# Fitting a minibinder to a cupin surface

How can a pair of helices grip a surface that mixes aromatic rings, charged side chains and exposed backbone? Greasy groups favor burial, while polar ones need partners to replace the water they lose. A cupin type-2 domain-containing protein from Verrucomicrobiota poses this problem for a 64-residue minibinder.

Target: MDIVNIDQAEPFRTKDGSEIRELLAHRNSSIRSQSLAEARIPIGGSTMEHYHTKAEEIYYITHGTGRMKIGQAERDVRPGDAIAIPPGQAHKLWNTGEELLRLLCCCAPAYEHDDTIITELGQA

Starting binder: SRERERELIRQEEAVFATFNRLRARASGDEERARLLEMQDRILDVLLDRLFAAMRARYEARQAQ

Nothing here is measured; all structures and outcomes are computed predictions. Each step applies swaps to the incumbent, the best design so far.

## R32K + E37R

Q: On the binder's second helix, R32 rests against target L121, and E37 has no steady partner. Does R32K + E37R make the binder less sticky?

A: No, it is predicted to be stickier and becomes the incumbent. K32 only grazes target L121, R37 hydrogen-bonds to target Q123, and binder L47 gains contact with target K15. The new bond may help, though neither swap is tested alone.

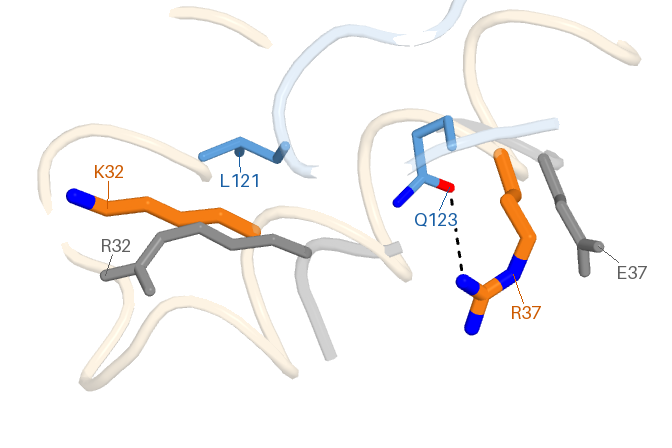
R32K + E37R near target L121 and Q123, with old side chains gray, new ones orange and target residues blue. Only one of the repeated predictions is pictured each time, with dashes for its possible hydrogen bonds; the text goes by what most predictions agree on, which may be fewer bonds.

## L47Y + Y58W

Q: Further along that helix, L47 touches target F12, K15 and H113, while Y58 lies along the target's R27–S30 loop. Does L47Y + Y58W impair binding?

A: No, predicted binding is about the same, and the incumbent stays. Y47 hydrogen-bonds to the target backbone at R13 and K15, and W58 to target D2 and the N28 backbone. Binder L36 loses target M48 and L121, possibly offsetting these gains.

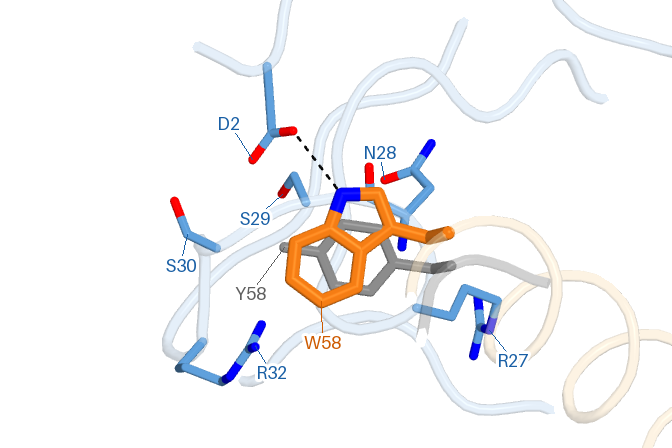
Y58W beside target D2 and R27–S30.

## L47Y + M54R

Q: Binder L47 shares target F12 with its helix neighbor M54, which also touches target R27. L47Y + M54R: good idea or bad idea for binding?

A: Neither, really. Modelled binding holds steady, so neither swap is kept. Y47 repeats its backbone bonds, and R54 bonds to the backbone of target E10. Binder L36 again loses its contacts, which may cancel any benefit.

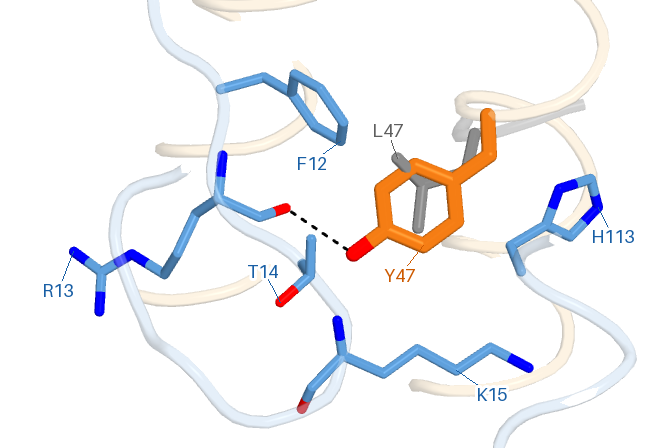
L47Y beside target F12–K15 and H113.

## F16Y + F51V

Q: First-helix F16 meets target R13 and G17; second-helix F51 nestles among target F12, R27, Y111 and H113. Is F16Y + F51V an upgrade over the incumbent?

A: No, it is a predicted downgrade and is dropped. Y16 adds hydrogen bonds to the target backbone, but V51 reaches only target R27. Valine is probably too small to fill this aromatic hollow.

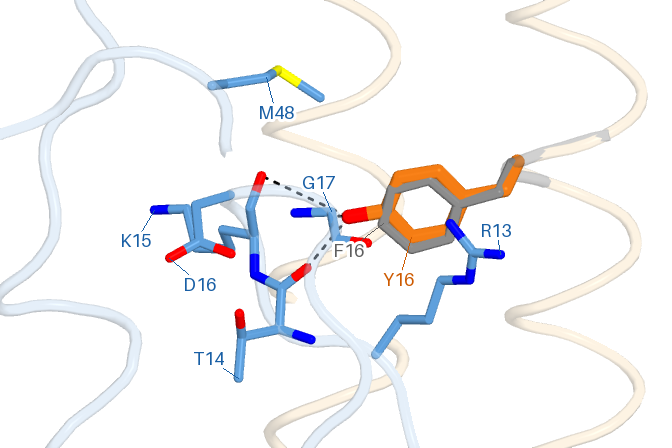
F16Y beside target R13–G17 and M48.

## E12Q + A33L + L43M

Q: First-helix E12 bonds to the backbone of target R13. On the second helix, A33 skims target L121 and Q123, and L43 touches target K15. With E12Q + A33L + L43M, is the binder less sticky?

A: No, it is computed to be about equally sticky, and the incumbent stands. Q12 keeps the bond, which apparently needs no charge. L33 stays peripheral, and M43 shifts to target R13.

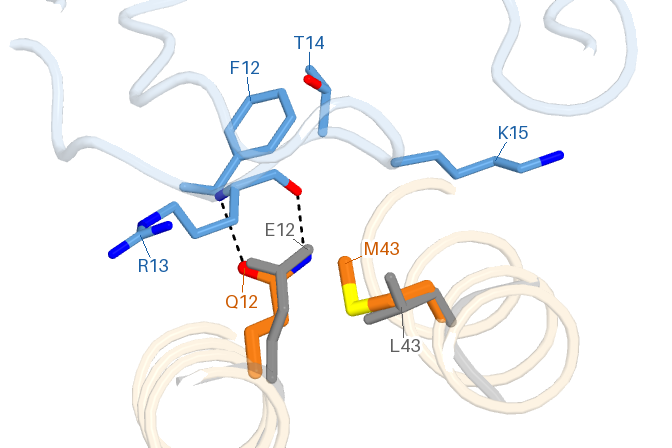
E12Q + L43M near target R13 and K15.

## I9D + D40F + D48Q

Q: First-helix I9 leans on target F12. Second-helix D40 forms a salt bridge with target K15, and D48 hydrogen-bonds to target H113. Does I9D + D40F + D48Q impair binding?

A: Yes, predicted binding is severely impaired, and the swaps are discarded. The binder cannot be placed reliably, so its new contacts are unknown. Putting a charge against target F12 is one plausible cost.

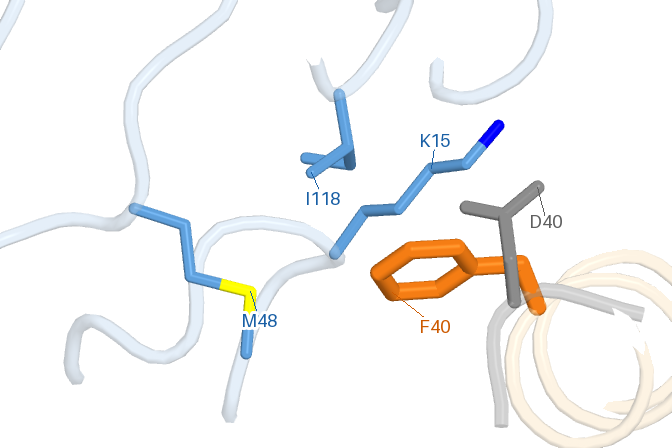
D40F with target K15, M48 and I118.

## D44L + F51W + Q62R

Q: On the second helix, D44 pairs with target K15 and bonds to target H113, F51 fills the hollow, and Q62 brushes target D2. D44L + F51W + Q62R: good idea or bad?

A: Bad idea; predicted binding drops sharply, and the incumbent stays. L44 touches target H113 and D114 but cannot form a salt bridge, and R62 finds no steady partner. W51 bonds to target H113 while binder D48 loses its own bond there. Disrupting this polar network may explain the fall.

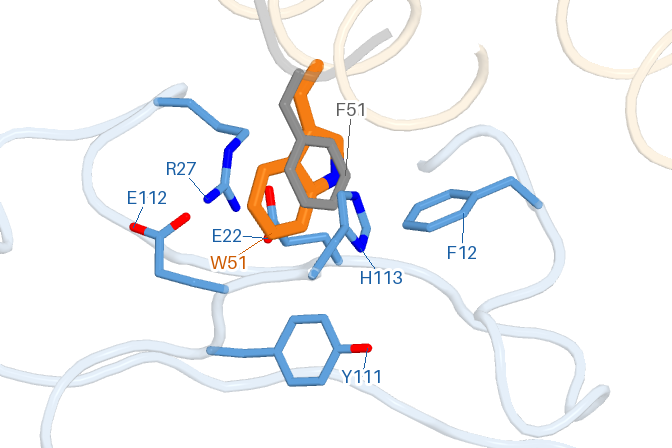
F51W among target F12, R27, Y111 and H113.

## D40L + Y58W

Q: Binder D40 pairs with the charge of target K15, and binder Y58 bonds to the target backbone at S29 and S30. Is D40L + Y58W an upgrade?

A: Yes, it is a predicted upgrade, and both swaps carry forward. L40 lies against target K15 and I118, while W58 covers the target loop and bonds to its N28 backbone. The backbone of binder A33 also bonds to target Q123. Burying more nonpolar surface may outweigh the lost salt bridge.

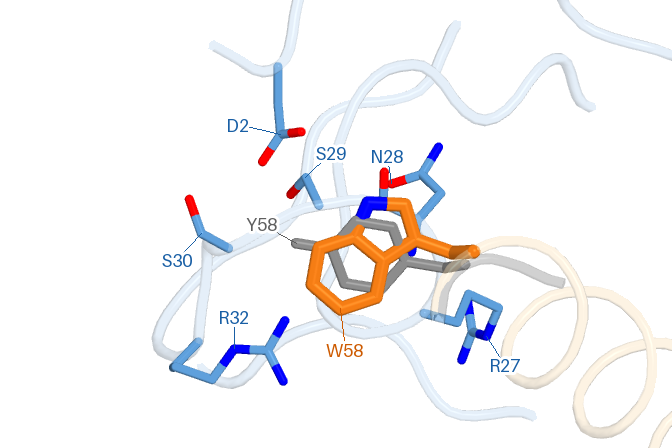
Y58W along target R27–S30.

## Q11M + V45I

Q: Neither first-helix Q11 nor second-helix V45 has a lasting target contact. Does Q11M + V45I leave the binder less sticky?

A: No, it is expected to be about as sticky, and the incumbent is unchanged. Both replacements also stay clear of the target, which likely explains the tie.

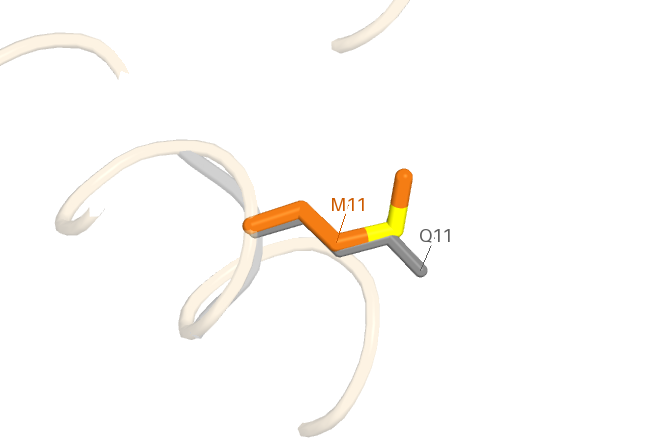
Q11M, with no target residue close enough to draw.

## D48S + F51W

Q: Binder D48 bonds to target H113, which also lines the hollow around binder F51. Does D48S + F51W impair binding?

A: Yes, modelled binding is impaired, so the pair is dropped. W51 adds contact with target E112 and a bond to target H113, but S48 hardly reaches that histidine, and binder M54 loses target R27. Serine may be too short, tryptophan too bulky, or both.

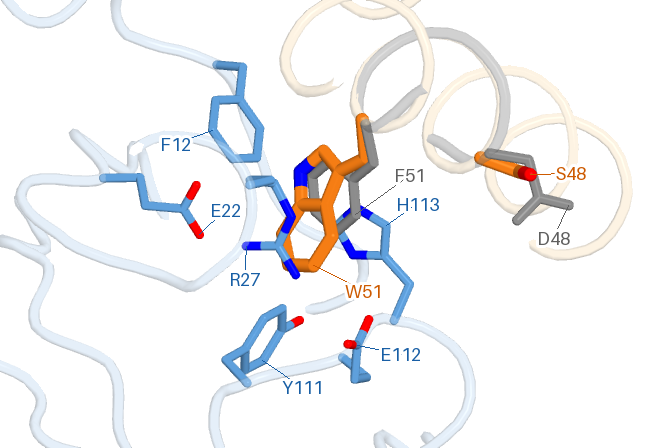
D48S + F51W near target Y111, E112 and H113.

## F51Y + W58Y

Q: Binder F51 occupies the hollow, and binder W58 covers target R27–S30. F51Y + W58Y: good idea or bad?

A: Neither; predicted binding holds steady, and the incumbent remains. Y51 loses target Y111 but keeps its other neighbors, while Y58 trades the target's N28 backbone bond for one to D2. Similar rings seem to do similar work.

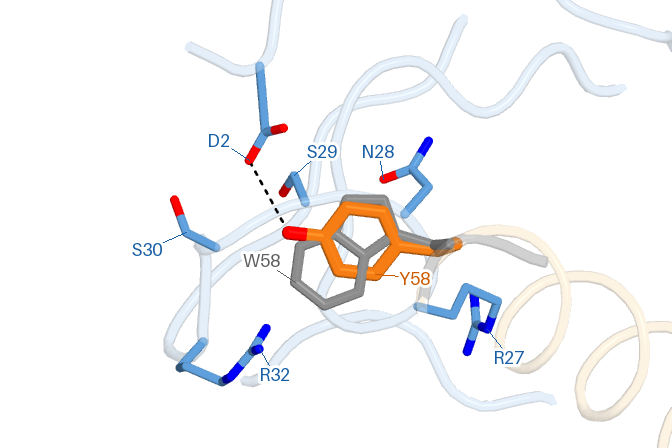
W58Y beside target D2 and R27–S30.

## E12N + L40W + D48T

Q: Binder E12 bonds to and rests against target R13, L40 touches target K15 and I118, and D48 bonds to target H113. Is E12N + L40W + D48T an upgrade?

A: No, it is a large predicted downgrade and is rejected. N12 and T48 keep their hydrogen bonds, but W40 loses target I118. Binder A33 and L36 let go of target Q123, and binder L47 of target K15. The bulky tryptophan may unsettle this region, though its effect is not isolated.

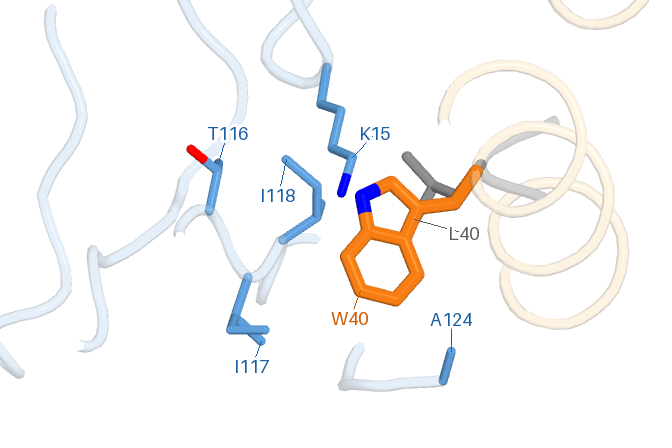
L40W near target K15 and I118.

## E12I + A14R + L40N

Q: Binder E12 bonds to target R13, nearby A14 has no steady partner, and L40 spans target K15 and I118. With E12I + A14R + L40N, is the binder less sticky?

A: No, its predicted stickiness is about equal, and the incumbent holds. I12 only grazes target R13, R14 finds no partner, and N40 still touches target I118. That contact may matter more than greasiness at binder position 40.

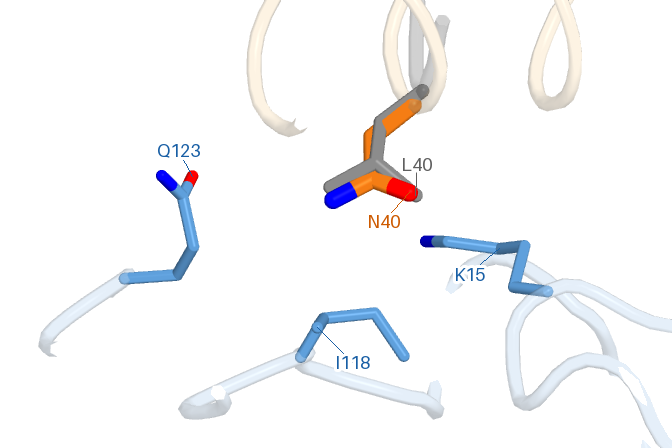
L40N near target K15, I118 and Q123.

## E12I + G28S + L47Y

Q: Binder E12 holds the backbone of target R13, G28 sits in the binder's loop without steady target contact, and L47 touches target F12, K15 and H113. Does E12I + G28S + L47Y impair binding?

A: No, it improves predicted binding and becomes the incumbent. I12 and S28 make little or no contact, while Y47 bonds to the target backbone at R13, T14 and K15. Unlike in the earlier L47Y steps, binder L36 keeps its contacts, which may let the tyrosine's hydroxyl pay off. The other swaps could also contribute.

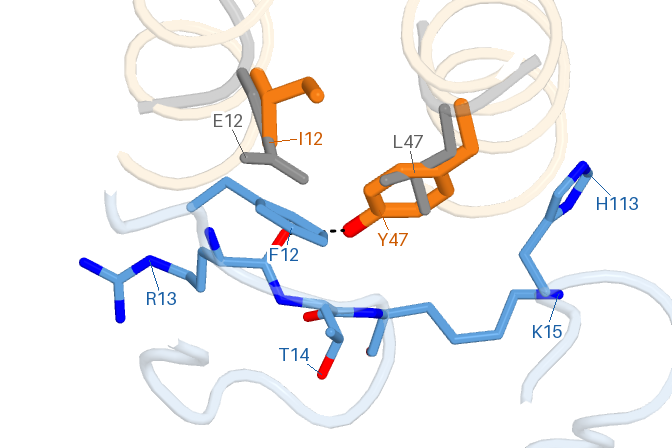
E12I + L47Y beside target F12–K15 and H113.

## F16Q + R23G + L36S

Q: Binder F16 covers target R13, K15 and G17, first-helix R23 skims target M48 and L121, and L36 sits among target M48, E120, L121 and Q123. F16Q + R23G + L36S: good idea or bad?

A: Bad idea; computed binding falls steeply, and nothing is kept. Q16 touches target R13 and bonds to the T14 backbone, but G23 and S36 make almost no contact. Binder E13 loses its salt bridge to target R13, and binder A33 and R37 release target Q123. Lost nonpolar packing probably hurts, and glycine may loosen the helix.

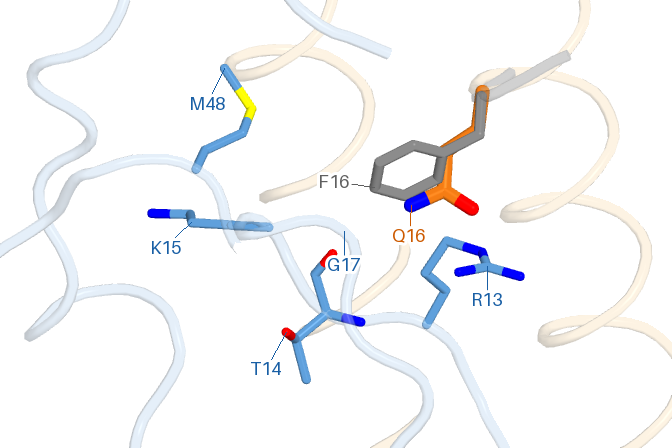
F16Q beside target R13, T14, K15 and G17.

## F16Q + R61Q

Q: Binder F16 lies over target R13, K15 and G17, while R61, late in the second helix, brushes target N28. Is F16Q + R61Q an upgrade?

A: No, it is a predicted downgrade, and the incumbent stays. Q16 again bonds to target T14 but gives up target K15 and G17; Q61 has no steady partner. Since binder R61 makes so little contact, the missing ring is the likelier cause.

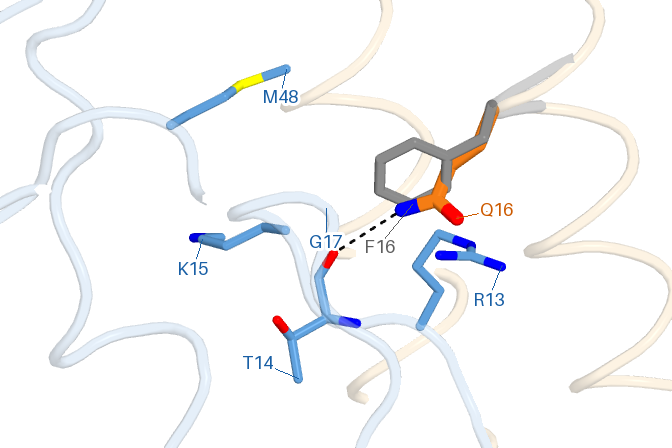
F16Q near target R13–K15, G17 and M48.

## What this target wants

The best design carries E12I + G28S + R32K + E37R + D40L + L47Y + Y58W. It is predicted to bind far better than the start, with a confidently modelled interface.

Final binder: SRERERELIRQIEAVFATFNRLRARASSDEEKARLLRMQLRILDVLYDRLFAAMRARWEARQAQ

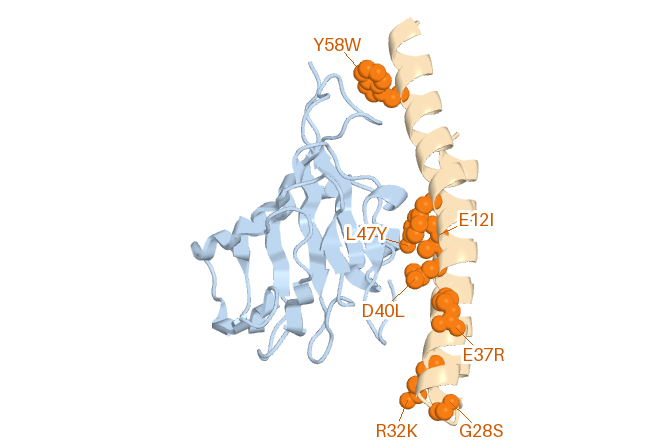
The final complex, with the target pale blue, the binder pale orange and changed side chains as orange spheres.

The predictions favor a set of aromatic binder residues: F16 over target R13 and G17, Y47 bonding to exposed backbone, F51 in the hollow, and W58 along the target's N28 loop. Tyrosines at 51 and 58 are tolerated together. Binder I9, L50 and M54 supply nonpolar cover for target F12, L36 does so for target M48 and L121, and a medium-sized residue at 40 reaches target I118. Acidic binder residues complete the fit: E13 for target R13, D44 for target K15 and H113, and D48 for target H113.

The predictions disfavor combinations that put glutamine at binder position 16, shrink L36, place large rings at 40, put valine or tryptophan at 51, charge position 9, or replace D44 or D48. Because every swap comes with others, each preference remains an inference.